User: The target is CRISPR system Cms protein Csm2.

Target sequence: MGQYKERNDNRERNSNRERSGSGEVQTVVYEIGQLKMLKDLDIKLMADEKGYADKIAHTLKNMKTAQLRRFFGAIKKIERTIQEENSEKAWSDVEAEFYLLKPKIAYAKGRKLIPDEFYQVLKVSLNKIDIGSNEEKIENFKRFVKFLESIIAYHKFYGGD

Starting binder: MRFRSEDELVDALFEVLYRRFRRLARRGGARREELLAWFERNVARPPRFRDRDEVEAFFERFV

In silico complex, binder last:
Amino acid sequence: MGQYKERNDNRERNSNRERSGSGEVQTVVYEIGQLKMLKDLDIKLMADEKGYADKIAHTLKNMKTAQLRRFFGAIKKIERTIQEENSEKAWSDVEAEFYLLKPKIAYAKGRKLIPDEFYQVLKVSLNKIDIGSNEEKIENFKRFVKFLESIIAYHKFYGGD
Amino acid sequence: MRFRSEDELVDALFEVLYRRFRRLARRGGARREELLAWFERNVARPPRFRDRDEVEAFFERFV
Repeated sequence: MGQYKERNDNRERNSNRERSGSGEVQTVVYEIGQLKMLKDLDIKLMADEKGYADKIAHTLKNMKTAQLRRFFGAIKKIERTIQEENSEKAWSDVEAEFYLLKPKIAYAKGRKLIPDEFYQVLKVSLNKIDIGSNEEKIENFKRFVKFLESIIAYHKFYGGD
Repeated sequence: MRFRSEDELVDALFEVLYRRFRRLARRGGARREELLAWFERNVARPPRFRDRDEVEAFFERFV
């Protein structure tokens, strides 16, 4: 009886590895969901090779660049307002634009312009931003910008032919 | 003036959402949540609003 071969089933192991892209993103979604707030997302874990941004970017190969740029443009507009005001008051001035981000990603998902895995990452991340003081909310948002920049960088690297 | 494209309609919807969400900030947290929920559910396949006036009239219900 080849019991050692049965415990070492390559099909089972390969199936798990081939699902790792999707399973890895679901793990990222879960782990972000466990954070108290988004500023607690470790920068090394987020941005390093084989980290969160790297894993997510693998799921984006079919995503149209125009939609990614549109969403990122909305993020950069908020970032610019925060930078120009350079105070905790900045959150009150961007709050409406921030809360519009969830409808925007729901639109993108509903029109099949972004994959579901990316939608789930964005949604869970946005839920970790409007927590704490206004200063902490700004810090959370800045971490989100860095996260998206890292995802876009890996996306360009993998599709940057 | 009638919308010339679905993109123009969607842009109008988000502009209305932005304005009304800001104005709801002082009162009615529930109305802000209802407004956002409507958009999350409907913005990808919105009602066939013909122009800006129809959009504005519809969203009076969230006042």

All structures and outcomes here are computed predictions, with no experimental confirmation.

Is the binder mutation pair Y18R+F21Y favourable or unfavourable for binding?

Reply: Favourable, by prediction, so it becomes the running best. Binder Y18 lies against target A96, E97 and L100. R18 keeps the L100 contact and forms a salt bridge with E97, as does binder R22. This charge pairing may outweigh R18's closeness to the positive target K104. Binder Y21, like F21, rests on target A96 and Y99.

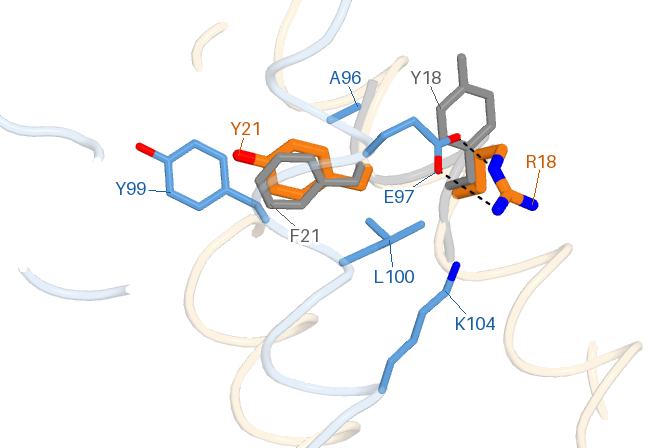
Y18R+F21Y near target A96, E97, Y99, L100 and K104, with old side chains gray, new ones orange and target residues blue. Here and below, any dashes link polar atoms that lie close in one sampled model; some don't hold up in repeat predictions, and the text doesn't count them.

User: Would one anticipate L17I+V63L to bind less well than the running best?

Reply: No, better binding is predicted, and both mutations carry forward. Binder L17 contacts target L100 and P103, whereas I17 only grazes L100, and position 63 has no stable contact either way. Binder F14 and F39 now reach target L100, so repacking may help, although other contacts are lost.

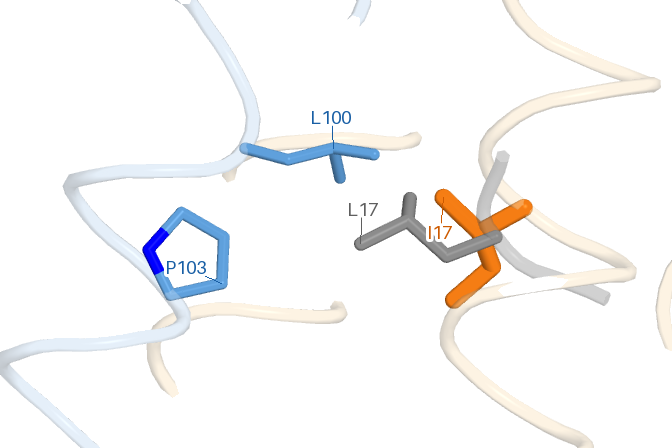
L17I beside target L100 and P103.

User: Could V10D+R48D boost binding?

Reply: No, predicted binding falls sharply, so the pair is dropped. Binder V10 rests on target Y107. D10 keeps that contact, adding a hydrogen bond to it and a salt bridge to target R111, while position 48 stays unengaged. These added bonds leave the loss unexplained.

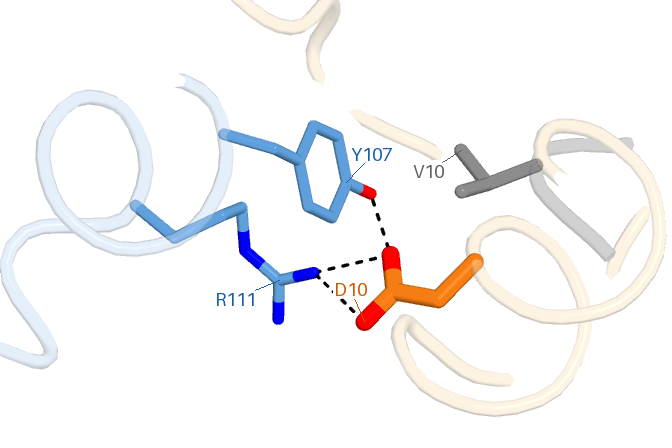
V10D beside target Y107 and R111.

User: Is V10D+R32Q favourable or unfavourable?

Reply: Strongly unfavourable in the prediction, so the running best stands. Binder D10 again bonds with target Y107 and R111, and position 32 makes no lasting contact. The binder shifts, its F14 leaving target L100 and its L36 leaving target Y99. Suspicion falls on the shared V10D.

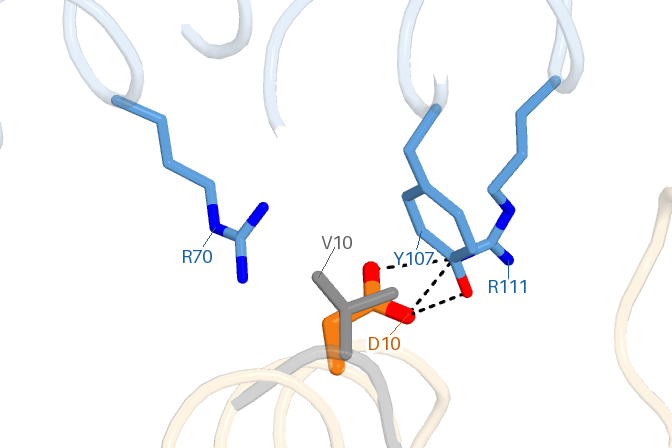
V10D near target R70, Y107 and R111, with the old binder overlaid on the new pose.

User: Should one expect weaker binding from E6K+D7L+R18H+E40N?

Reply: Yes, far weaker binding is predicted, with no reliable placement, and the set is discarded. Binder E6, R18 and E40 form salt bridges with target R111, E97 and K123 respectively, while binder D7 skims target Y107. Replacing all three bridging residues could explain the loss, but no single mutation can be blamed.

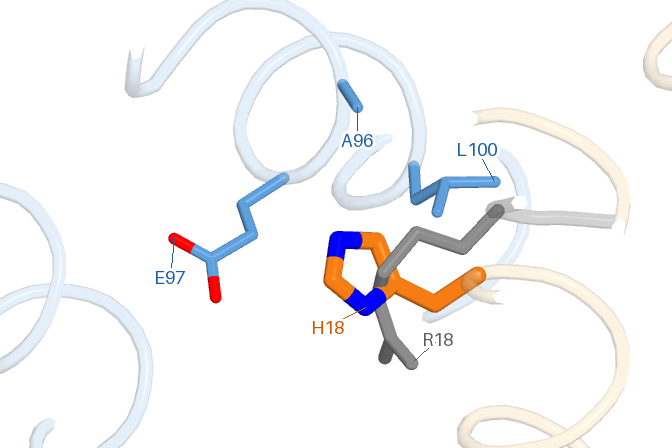
R18H beside target A96, E97 and L100.

User: Could V10D+R20L strengthen binding?

Reply: No, it is predicted to weaken binding greatly and is not kept. The binder cannot be placed with confidence. Its R20 has no steady contact to lose, which again suggests that aspartate is a poor substitute for valine against target Y107.

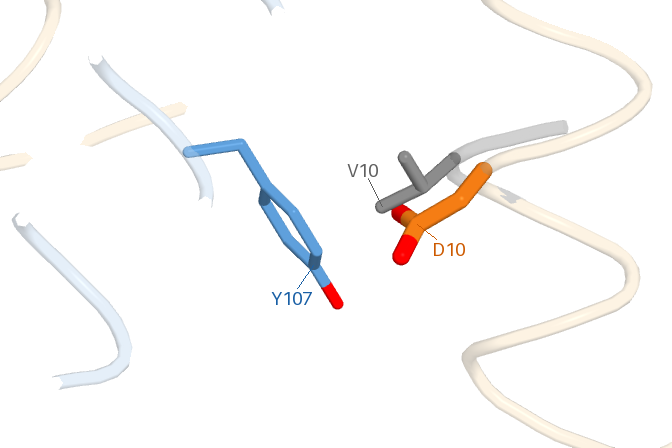
V10D beside target Y107, with the variant overlaid on the earlier pose.

User: Does V10L+Y21M favour or disfavour binding?

Reply: It heavily disfavours predicted binding and is dropped. Binder L10 still meets target Y107, but M21 retains only target Y99, losing the E95 and A96 contacts of Y21. An aromatic ring may suit this patch better than flexible methionine, though the bulkier leucine could also contribute.

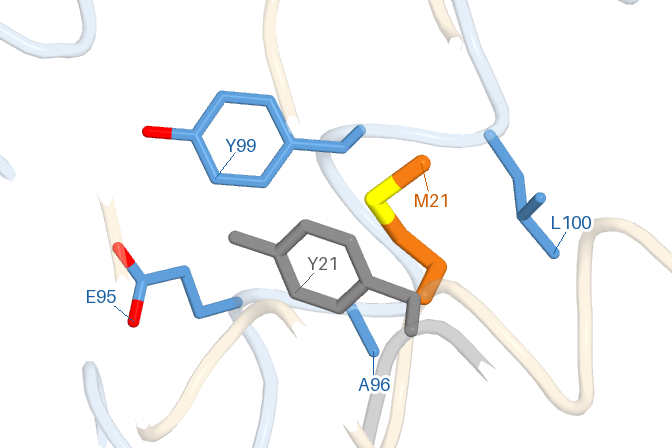
Y21M near target E95, A96, Y99 and L100.

User: Would F14Y+E40D be expected to bind less well?

Reply: Yes, much weaker binding is expected, so the running best stays. Binder F14 sits against target L100, P103 and K104, and binder E40 touches target K102 and pairs with K123. The variant has no trustworthy pose. Burying a hydroxyl or shortening the acid's reach might be responsible.

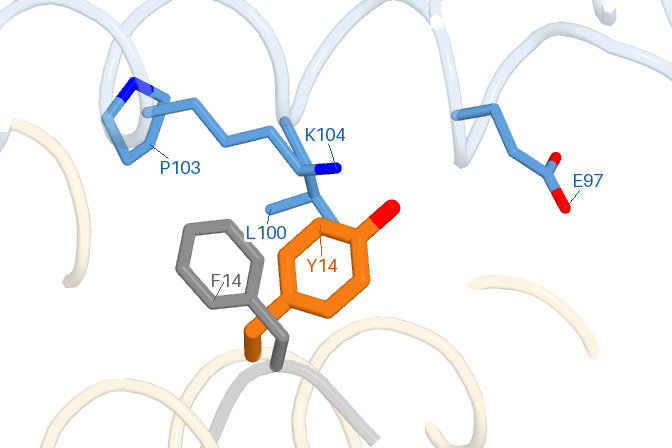
F14Y near target E97, L100, P103 and K104.

User: Could I17L+R45E raise affinity?

Reply: Yes, predicted affinity rises, giving a new running best. The restored binder L17 packs against target L100 and P103, where I17 only brushes L100. Position 45 has no stable contact before or after. The pose shifts, pairing binder D7 with target R70 and bringing binder L13 and F14 onto target Y107. Since both directions of the position 17 swap accompany gains, neither residue is clearly superior.

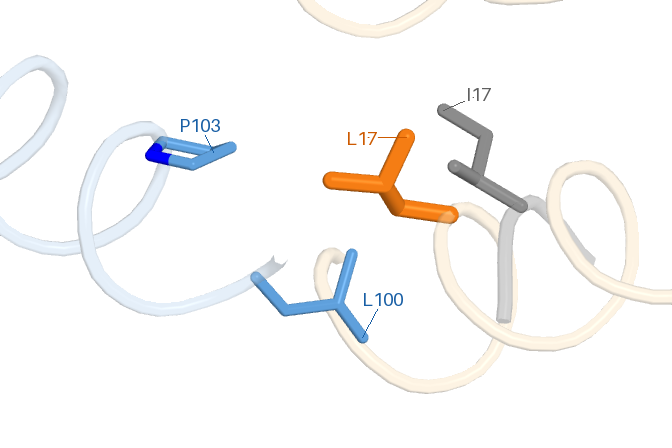
I17L beside target L100 and P103.

User: Is L9A+V10E+R22L+E54D favourable or unfavourable?

Reply: Favourable as modelled, and all four carry forward. Binder E10 keeps valine's contact with target Y107 and adds salt bridges to target R70 and R111. Glutamate's extra length may let it span both arginines, where D10 bridges only R111, though in an earlier design. Binder positions 9, 22 and 54 make little or no contact, but their contribution cannot be excluded.

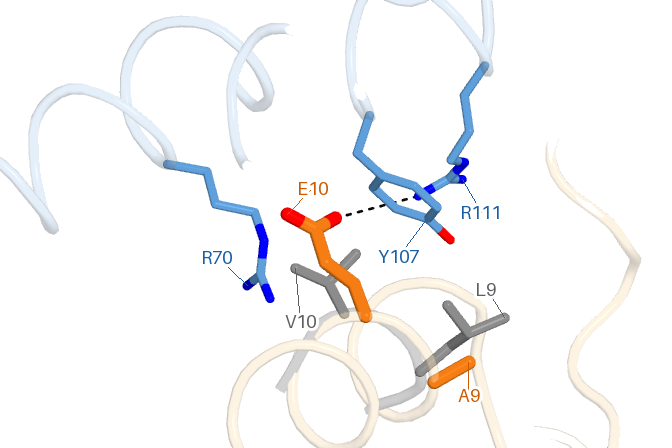
V10E+L9A near target R70, Y107 and R111.

User: Would one anticipate weaker binding with E10V+L13F+A30I+P47V?

Reply: Yes, a large loss is predicted, with no dependable pose, and none is kept. Valine cannot form binder E10's salt bridges, and phenylalanine may crowd target Y107 where binder L13 fits. Binder A30 and P47 have no steady target contacts to lose.

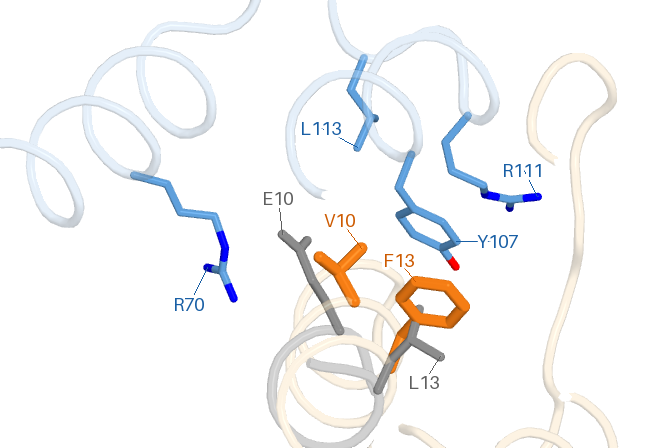
E10V+L13F near target R70, Y107, R111 and L113.

User: Could E10N+D11Q+E40R+V43I improve binding?

Reply: No, computed binding drops steeply and placement becomes uncertain, so the running best holds. Binder E10 and D11 both pair with target R70, and amides remove those charges. Binder R40 may repel target K102, which E40 touches, while I43 adds bulk where V43 meets target A106 and Y107.

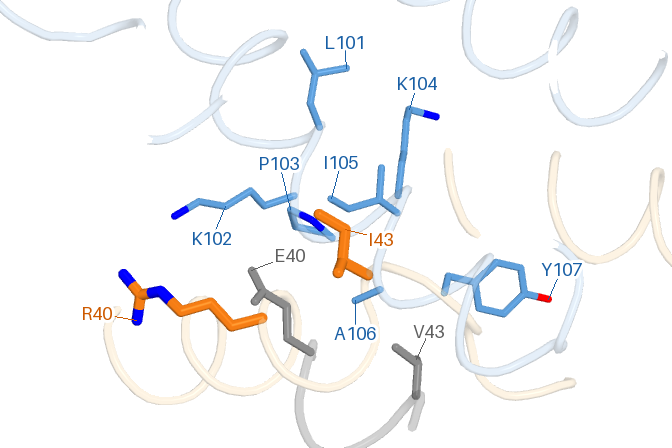
E40R+V43I near target K102, P103, A106 and Y107, with the variant overlaid on the earlier pose.

User: Is E6I+E10M favourable or unfavourable?

Reply: Very unfavourable by prediction, so it is discarded. Binder I6 still touches target R111 and binder M10 still touches target Y107, but the salt bridges from both positions vanish. Binder E40 also leaves target K102 and P103. Hydrophobic contact seems a poor replacement for the two acids.

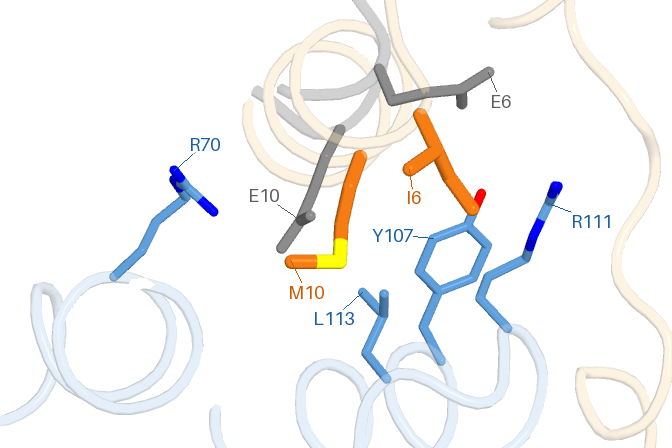
E6I+E10M near target R70, Y107, R111 and L113.

User: Should E6V+E10Q bind less well than the running best?

Reply: Yes, predicted binding is far weaker, and the pair is dropped. Binder V6 only grazes target R111, and binder Q10 keeps target Y107 without either salt bridge. Glutamine is about glutamate's size, which points to charge, though the two mutations cannot be separated.

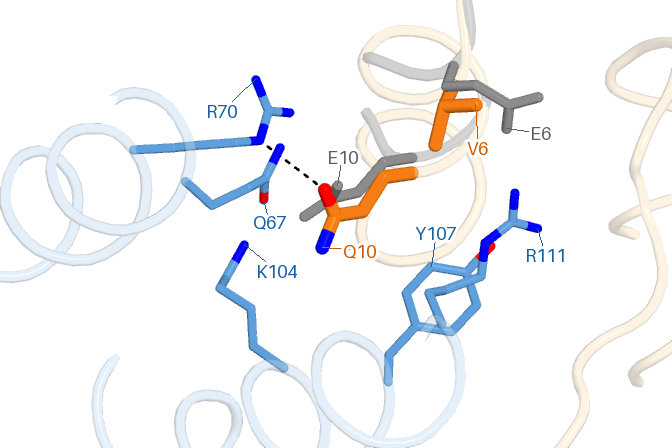
E6V+E10Q near target R70, Y107 and R111.

User: Could D7E+L13I+Y21R+E40D boost affinity?

Reply: No, modelled affinity is greatly reduced, leaving the running best unchanged. In a shifted pose, binder E7 touches target R70 without D7's salt bridge, and binder D40 loses E40's contacts with target K102, P103 and A106. Binder I13 and R21 retain target Y107 and A96 respectively. The damage may be spread across both contacting helices.

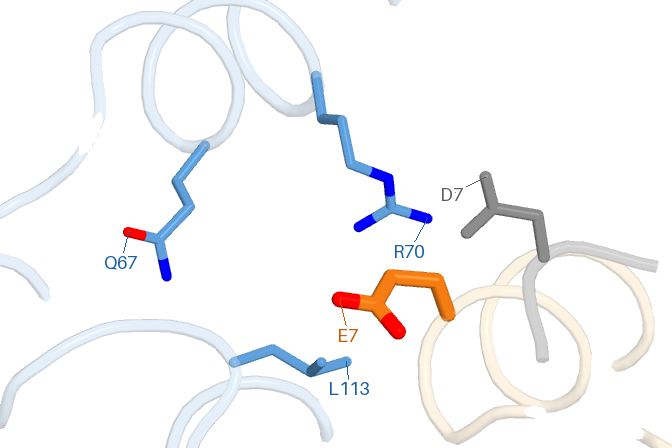
D7E beside target Q67, R70 and L113.

User: Is R18H+Y21F favourable or unfavourable?

Reply: Neither; it looks neutral in the prediction and is not adopted. Binder H18 keeps target L100 but loses the E97 salt bridge, while binder F21 touches target Y99 as well as A96. Binder E10 also loses its bridge to target R111. Either these bridges are dispensable or the extra packing compensates.

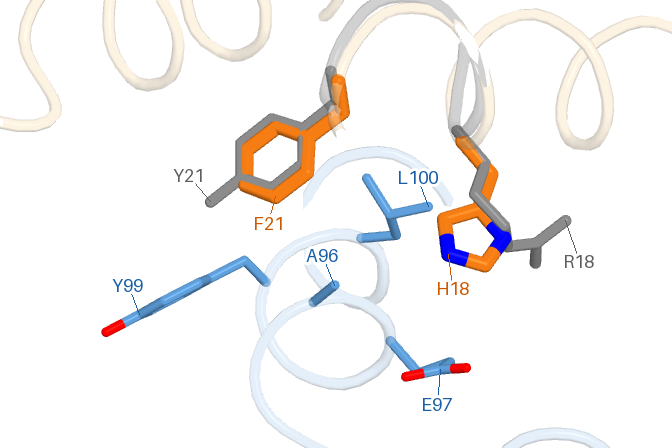
R18H+Y21F near target A96, E97, Y99 and L100.

User: Would one anticipate Y21P+F49N to bind less well?

Reply: Yes, far weaker binding is predicted, without a reliable pose, so neither is kept. Proline removes the binder ring resting on target A96 and probably disrupts the first helix. Binder F49 barely reaches target Y107, though replacing it might disturb the fold.

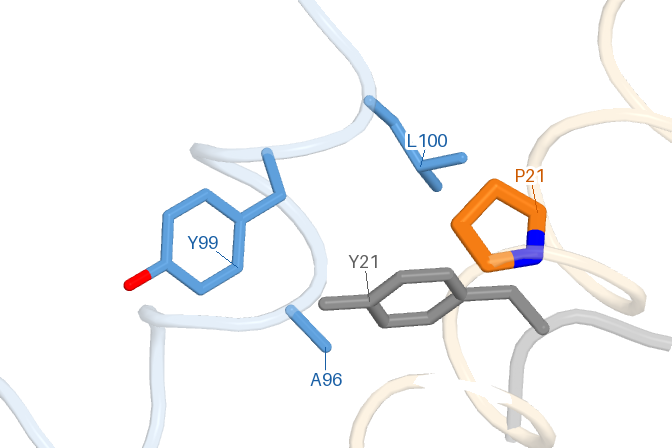
Y21P beside target A96, Y99 and L100.

User: Which design is best overall, and what does this target want?

Reply: The best carries L9A+V10E+Y18R+F21Y+R22L+R45E+E54D+V63L. It has a confidently modelled interface and is predicted to bind far better than the start.

Final binder: MRFRSEDEAEDALFEVLRRRYLRLARRGGARREELLAWFERNVAEPPRFRDRDDVEAFFERFL

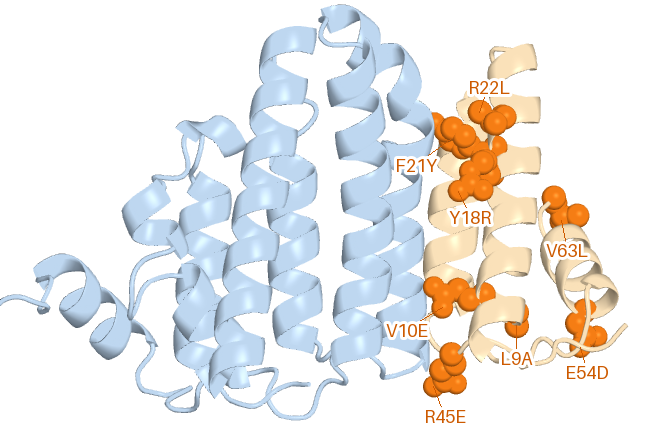
The final complex, with the target pale blue, the binder pale orange and side chains that differ from the start as orange spheres.

The predictions favour an acidic patch on the binder's first helix, with E6, D7, E10 and D11 facing target R70 and R111. Glutamate at position 10 reaches both arginines while resting on target Y107.

Alongside it, they favour hydrophobic binder residues L13, F14, L17, L36, F39 and V43 over the target helix that bears Y99, L100, P103 and Y107. Binder E40 lies against target K102, and binder position 21 appears to suit tyrosine or phenylalanine against target A96. Binder R18 pairs with target E97, though histidine is tolerated together with Y21F.

The predictions disfavour aspartate at binder position 10, removing the acids at 6 and 10 together, replacing E40, and non-aromatic residues at 21. Every trial combines mutations, so each single-position preference remains an inference.